Student: How does a binder grip a surface where aromatic and aliphatic side chains lie among positive charges and hydrogen-bonding groups? That is the problem at this site on the HTH-type transcriptional regulator SarZ.

The target sequence is: MHVKSTDLPATAPLPLSDFLCFAVYSANLAFGRAYKPILDELGLTYPQYITIIALWEQDNQTVSGLGEKLFLESNTLTPMLKKLEAMGYLERRRDPEDERQVRVSLTKSGRRLREKSLKMDLTDATGLAPNEFAKLQEAIVTLRGNLIRSIETDE

The starting minibinder, 88 residues long, is: SSELSYEEQVAAVQYLMAESFALHQEALTIYDIDIDNPAVREFYDRMFDYSEAIVKAIEEKDYEEGFRILYEQADEAEEFVREYEAQQ

Co-folded model of the target and the binder:
């Protein structure tokens, strides 16, 4: 498996500071550091945190649907959901319409946890105006989709 | 070093990022399951610190320092995971 080279201009190589992959990698670490105080107060890891958000936005989702939305494999997601259930933040139950599926819903405690977290937003820390934020988010999502398709094609 | 070609610098950056990312993800996997364990939290915090230090070394074009930090990160990760698995 390999990632294809970008079609950057050939007249001069980009300086390292302009490498897209390094910019994305280092930004991800910065997000992780910025979230740390929030996550420490909530007692959650980042994947647990975004799982709570996803269920708050749309409750009663299948485990497979959550995995697709969050870009998490089932072997990663299932133990995480069991942990969150043990913490009292969600419940898992068999899907009444398809017994092979497991459905996940927030408890009252899970909903209160999300409500507490709403006051801990990082939007101001990005330093981006709302339209800049939207454009960047769209660009990153497009990049991710392109990279995923490239990997699938090359396999 | 002061004599690395552009291609060698690119290779160094790619290697440093890929290897440090893999070690960081391994730590995150343990952390996701066992967040209440203080040793796991300390381990994850150190792996995070190593990753940030490697980014700084790359920004400063100090690839020797980047590799030194990576080797420390890898050694610590190997030791922690071995001990952690022995206790499970």
């Amino acid at each position: 498996m390999h990632v294809k080279s970008t079609d950057l201009p050939a007249t001069a190589p980009l300086p390292l500071s302009d490498f897209l992959c390094f910019a994305v990698y280092s930004a991800n670490l910065a997000f992780g550091r910025a979230y740390k105080p929030i996550l420490d107060e909530l007692g959650l890891t980042y994947p647990q945190y975004i799982t709570i958000i996803a269920l708050w936005e749309q409750d009663n989702q299948t485990v497979s649907g959550l995995g697709e939305k969050l870009f998490l494999e089932s072997n990663t997601l299932t133990p995480m959901l069991k942990k969150l259930e043990a913490m009292g933040y969600l419940e898992r139950r068999r899907d009444p319409e398809d017994e092979r599926q497991v459905r996940v819903s927030l408890t009252k405690s899970g909903r209160r946890l999300r409500e507490k977290s709403l006051k801990m937003d990082l939007t101001d820390a990005t330093g981006l105006a709302p339209n800049e934020f939207a454009k960047l988010q769209e660009a990153i999502v497009t990049l991710r989709g392109n990279l995923i398709r490239s990997i699938e094609t090359d396999e | 070093s002061s004599e690395l070609s552009y291609e060698e610098q690119v290779a160094a950056v790619q290697y440093l990022m890929a290897e440090s990312f893999a070690l960081h993800q391994e730590a995150l996997t343990i952390y996701d399951i066992d967040i209440d364990n203080p040793a796991v939290r300390e381990f994850y915090d150190r792996m995070f610190d190593y990753s940030e230090a490697i980014v700084k070394a790359i920004e400063e074009k100090d690839y020797e320092e980047g590799f030194r930090i990576l080797y420390e990160q890898a050694d610590e990760a190997e030791e922690f995971v071995r001990e952690y698995e022995a206790q499970q």

Tutor: It has to cover the greasy patches while leaving polar groups with partners or water. Every structure and outcome we discuss is computed, and none is measured. Each candidate makes one mutation in the template, the best binder so far.

Student: In the binder's first helix, Val13 rests against target Leu16. What does p.Val13Ala do?

Tutor: It is predicted to be tolerated, with no gain, so the template stays. Alanine makes no lasting target contact, which suggests that touching Leu16 contributes little.

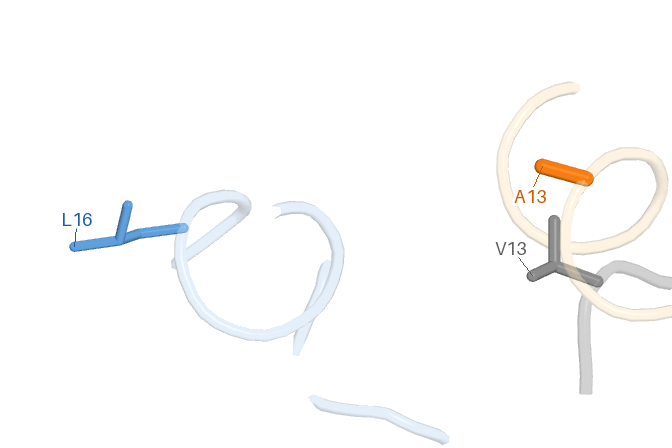
Binder mutation p.Val13Ala beside target Leu16, with the old side chain gray, the new one orange and target residues blue. The close-ups each come from a single predicted structure, whose polar contacts are dashed; a bond that most other predictions lack is treated as absent in the text.

Student: Binder Met17, on the same helix, lies against target Phe22 and Tyr25. How does p.Met17Arg fare?

Tutor: It scores below the template. Arginine touches target Cys21 and Tyr25 but loses Phe22. A charged group probably suits this aromatic patch less than nonpolar methionine does.

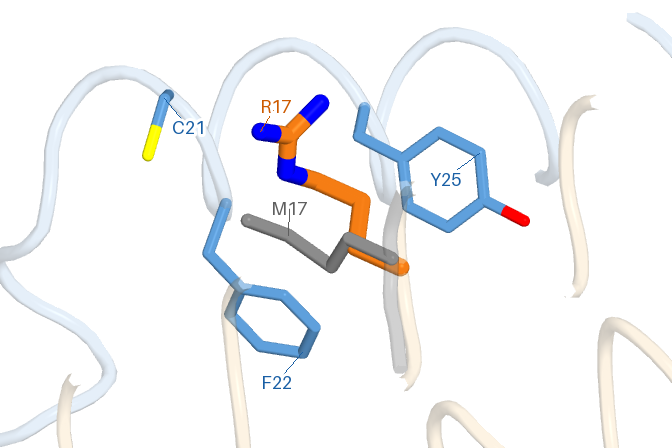
Mutation p.Met17Arg with target Cys21, Phe22 and Tyr25.

Student: Back at binder Val13, next to target Leu16, what about p.Val13Tyr?

Tutor: Predicted affinity falls. Tyrosine leaves Leu16 to lean on target Phe22 and hydrogen-bond to its backbone. Since alanine is tolerated, the trouble may be fitting the larger ring.

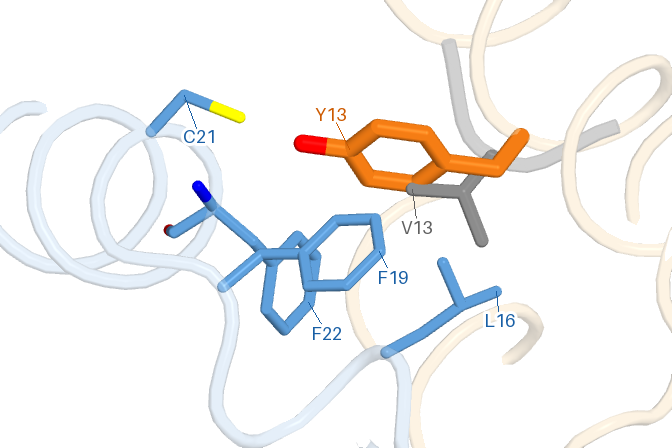
Mutation p.Val13Tyr with target Leu16, Phe19, Cys21 and Phe22.

Student: Late in the first helix, binder Asp32 hydrogen-bonds to target Thr45, touches Pro47 and makes a backbone hydrogen bond to Gln48. What follows from p.Asp32Trp?

Tutor: It is computed to be unfavorable. Tryptophan contacts target Thr45, Pro47, Leu72 and Thr76 but makes neither hydrogen bond. Broader packing apparently cannot replace them.

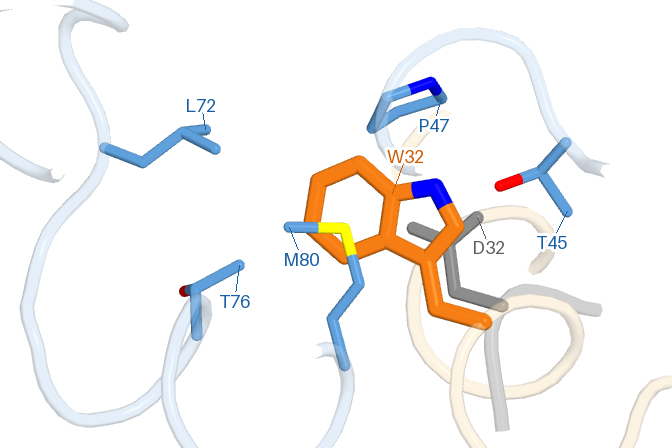
Mutation p.Asp32Trp with target Thr45, Pro47, Leu72, Thr76 and Met80.

Student: In the second helix, binder Glu52 forms a salt bridge with target Arg33. And p.Glu52Tyr?

Tutor: That candidate scores below the template. The ring lies against target Leu29 and Arg33, but the lost charge pairing is probably worth more.

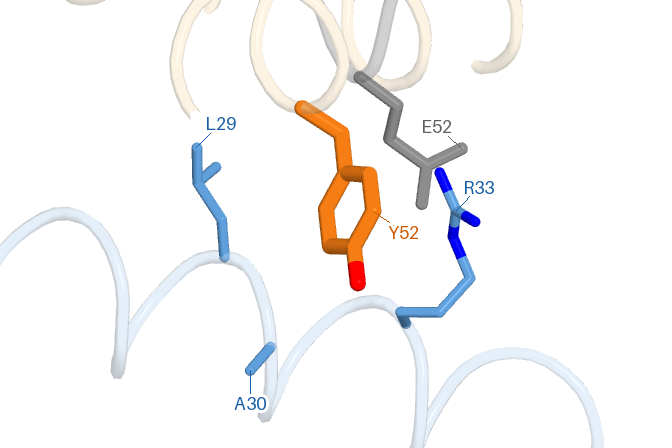
Mutation p.Glu52Tyr with target Leu29, Ala30 and Arg33.

Student: Binder Glu26, in the first helix, has no persistent target contact. What happens with p.Glu26Leu?

Tutor: Predicted affinity rises, and this becomes the template. Leucine also stays off the target, while binder Ile35 gains contact with target Met87. The effect may be indirect, perhaps through a steadier helix, but the contacts don't establish that.

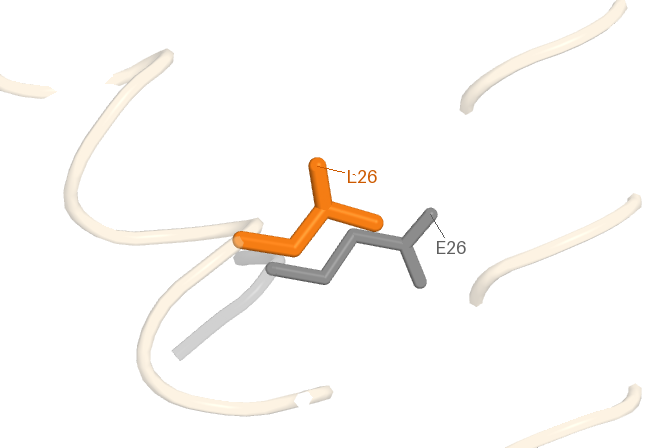
Mutation p.Glu26Leu, with no target residue near enough to draw.

Student: Binder Val55, in the second helix, nestles among target Phe22, Tyr25, Ser26 and Leu29. What about p.Val55Phe?

Tutor: It is predicted to be severely damaging. The binder can no longer be placed reliably, so there are no new contacts to read. The ring is probably too big for the space valine fills.

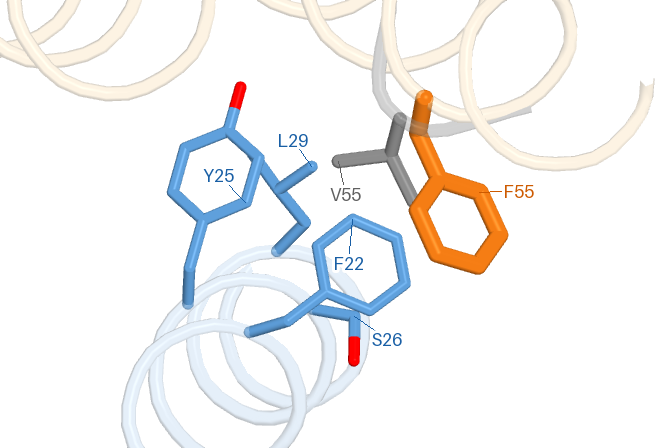
Mutation p.Val55Phe with target Phe22, Tyr25, Ser26 and Leu29.

Student: In the binder's loop, Ile35 touches target Leu44, Thr45 and Met87. How does p.Ile35Pro compare?

Tutor: It scores far below the template. Proline keeps only Thr45. Binder Ser20 gains a hydrogen bond to target Tyr25, but binder Leu28, Asp32 and Ile33 lose their links to target Pro47, Gln48 and Pro79, respectively. Proline's constrained backbone may distort this stretch.

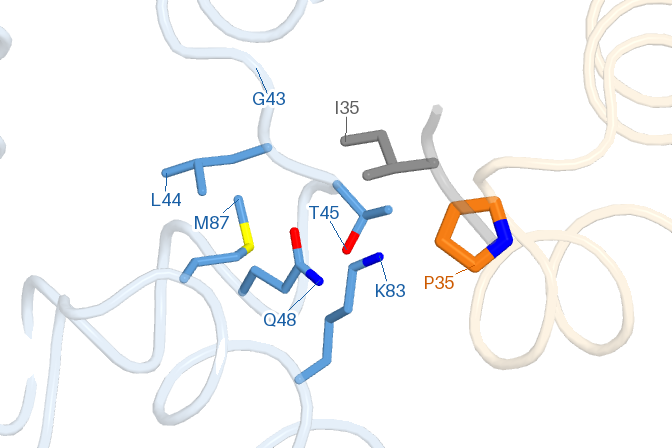
Mutation p.Ile35Pro with nearby target residues, including Leu44, Thr45, Gln48 and Met87.

Student: Returning to binder Glu52 and its salt bridge with target Arg33, what does p.Glu52Ser give?

Tutor: Predicted affinity falls. Serine only grazes target Leu29 and Arg33. With a large and a small neutral replacement both losing ground, the negative charge seems to matter.

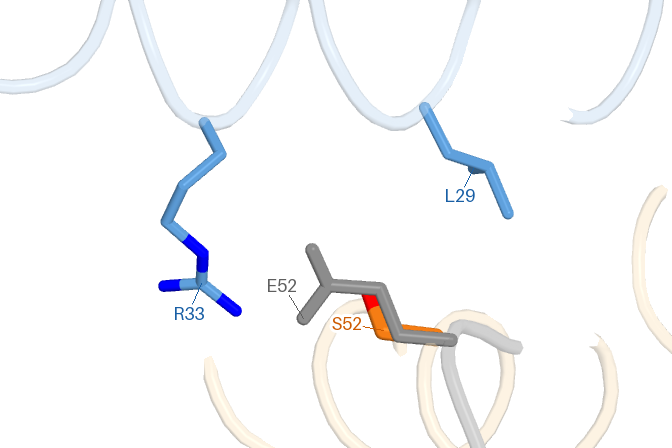
Mutation p.Glu52Ser with target Leu29 and Arg33.

Student: Binder Phe21, in the first helix, meets target Tyr25. What about p.Phe21Leu?

Tutor: It scores about level with the template, which is kept. Leucine still meets Tyr25, so nonpolar contact seems sufficient without a ring.

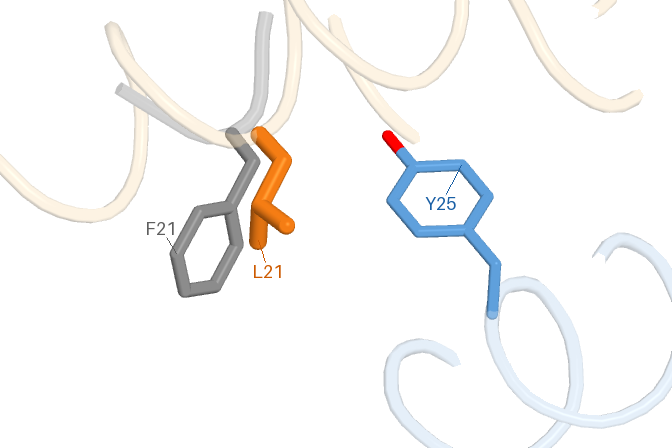
Mutation p.Phe21Leu with target Tyr25.

Student: Binder Asp49, in the second helix, also pairs with target Arg33. How does p.Asp49Phe do?

Tutor: It is predicted to be tolerated, though it isn't carried forward. Phenylalanine finds no stable target contact. This salt bridge looks dispensable, perhaps because binder Glu52 can still pair with Arg33.

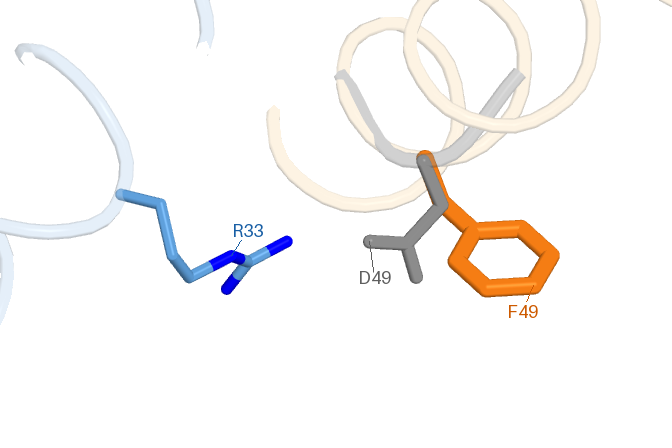
Mutation p.Asp49Phe with target Arg33.

Student: Asp36, in the binder's loop, forms a salt bridge with target Lys83. What comes of p.Asp36Arg?

Tutor: Predicted affinity falls sharply. Arginine has no consistent target partner. Reversing the charge removes an attraction and probably adds repulsion, though this candidate cannot separate the two.

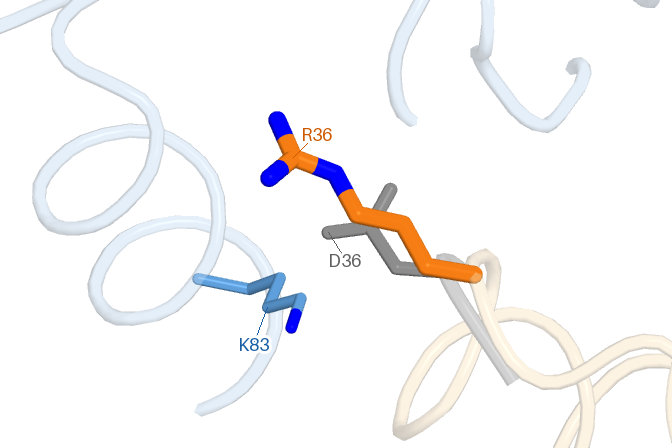
Mutation p.Asp36Arg with target Lys83.

Student: Binder His24, in the first helix, just brushes target Leu29. And p.His24Thr?

Tutor: It is computed to be highly unfavorable. Threonine holds no target contact. Binder Ser20 and Tyr44 pick up target Tyr25 and Lys36, but binder Asp32, Ile33 and Ile35 lose target Gln48, Pro79 and Thr45, respectively. Histidine's faint contact doesn't explain so large an effect; a beta-branched residue may disturb the helix.

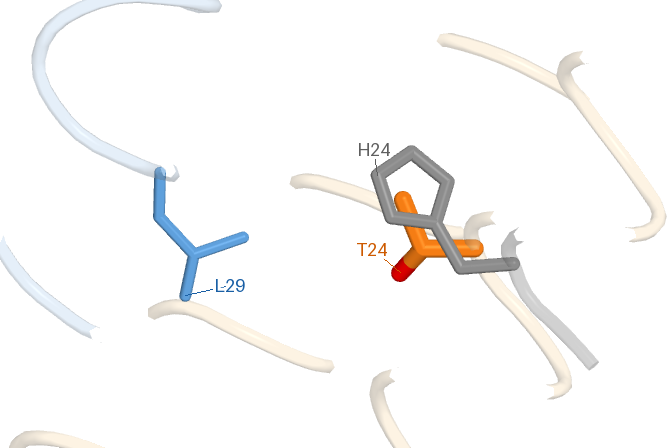
Mutation p.His24Thr with target Leu29.

Student: With binder Ile35 against target Leu44, Thr45 and Met87, what does p.Ile35Leu change?

Tutor: It scores below the template. Leucine keeps Leu44 and Met87 but trades Thr45 for target Lys83. The two side chains are similarly greasy, so shape probably matters.

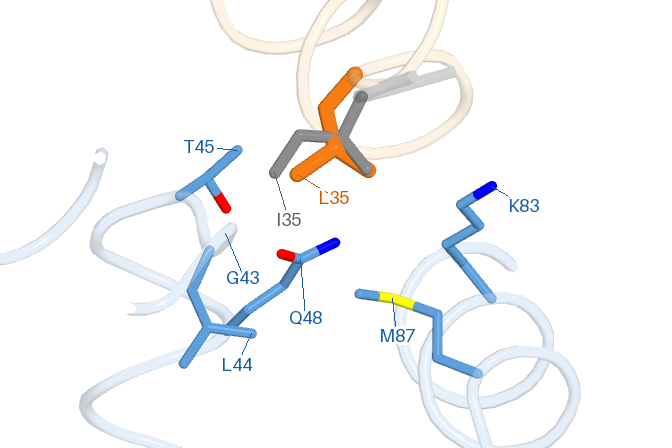
Mutation p.Ile35Leu with nearby target residues, including Leu44, Thr45, Lys83 and Met87.

Student: Binder Tyr31, in the first helix, sits against target Thr45. What about p.Tyr31Met?

Tutor: It is predicted to be advantageous and joins p.Glu26Leu in the template. Methionine keeps the Thr45 contact, although binder Ile35 loses its own. Binder Ser20 now hydrogen-bonds to target Tyr25, and binder His24 rests against that ring. A slimmer, flexible side chain may let the helix settle better.

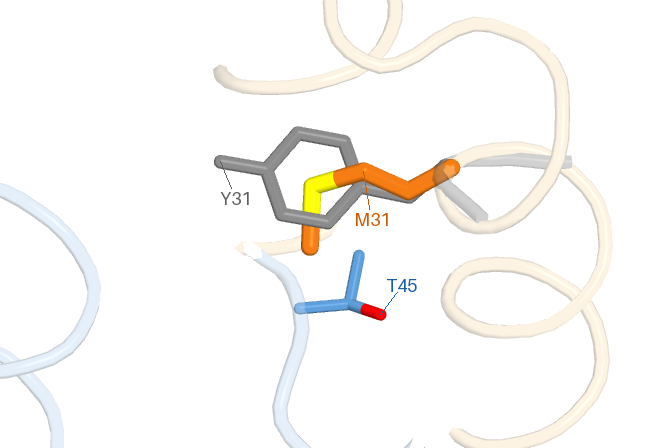
Mutation p.Tyr31Met with target Thr45.

Student: Binder Glu59, in the second helix, lies against target Phe22. What does p.Glu59Val do?

Tutor: Predicted affinity is about unchanged, and the template stays. Valine also touches Phe22, so that contact seems not to need a charge.

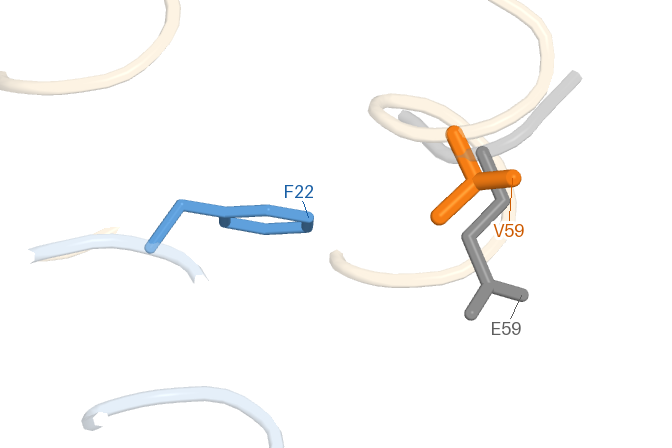
Mutation p.Glu59Val with target Phe22.

Student: Binder Asp32 now touches target Pro47 and Met80, keeping its hydrogen bonds to Thr45 and Gln48. How does p.Asp32Phe fare?

Tutor: It scores far below the template. Phenylalanine touches target Pro47 and Thr76 and makes neither bond. Binder Glu52 gains packing against target Arg33, but binder His24 loses target Tyr25, and binder Leu28 loses target Thr45 and Pro47. As with tryptophan, bulk and lost hydrogen bonding are both plausible causes.

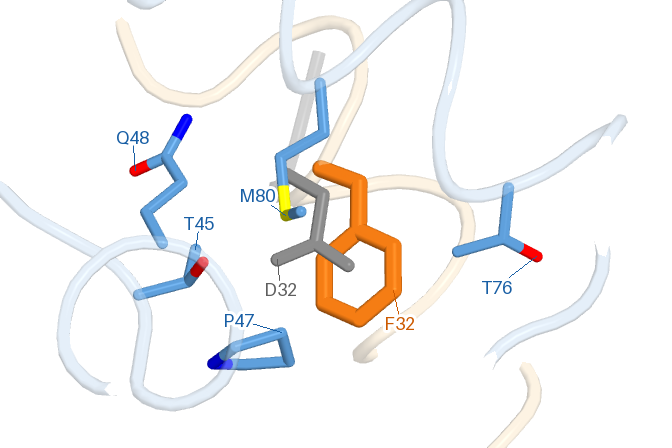
Mutation p.Asp32Phe with target Thr45, Pro47, Gln48, Thr76 and Met80.

Student: Which design comes out best overall?

Tutor: The one carrying p.Glu26Leu and p.Tyr31Met. It scores far above the start, and its interface is predicted with confidence.

Its sequence is: SSELSYEEQVAAVQYLMAESFALHQLALTIMDIDIDNPAVREFYDRMFDYSEAIVKAIEEKDYEEGFRILYEQADEAEEFVREYEAQQ

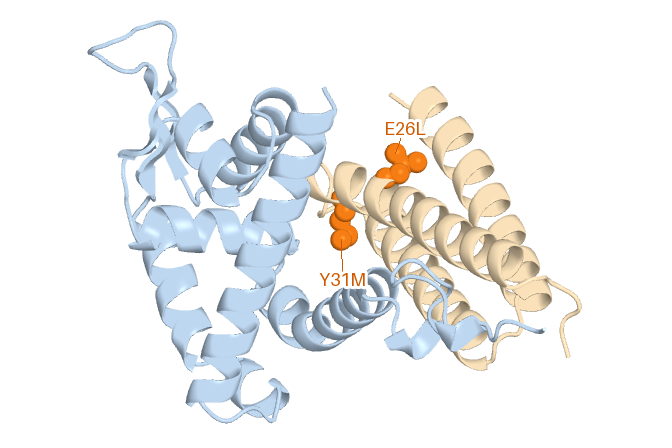
The whole final complex, with the target pale blue, the binder pale orange and side chains that differ from the start as orange spheres.

Student: So what does this target want from a binder?

Tutor: The predictions favor well-fitted nonpolar side chains: binder Met17 and a compact Val55 against target Phe22 and Tyr25, and binder Ile35 against target Leu44 and Met87. They also favor acidic groups at binder Asp32, Asp36 and Glu52, facing target Thr45, Lys83 and Arg33, respectively. Binder Tyr6, Asp45 and Phe48 make contacts too, but their importance is untested.

Along the binder's first helix, the predictions favor keeping His24 and adopting Leu26 and Met31, although neither newcomer adds a target contact of its own. Binder positions 13, 21, 49 and 59 each tolerate a replacement. The changes to avoid are large rings at 13, 32 and 55, arginine at 17 or 36, loss of the charge at 52, threonine at 24, and proline or even leucine at 35.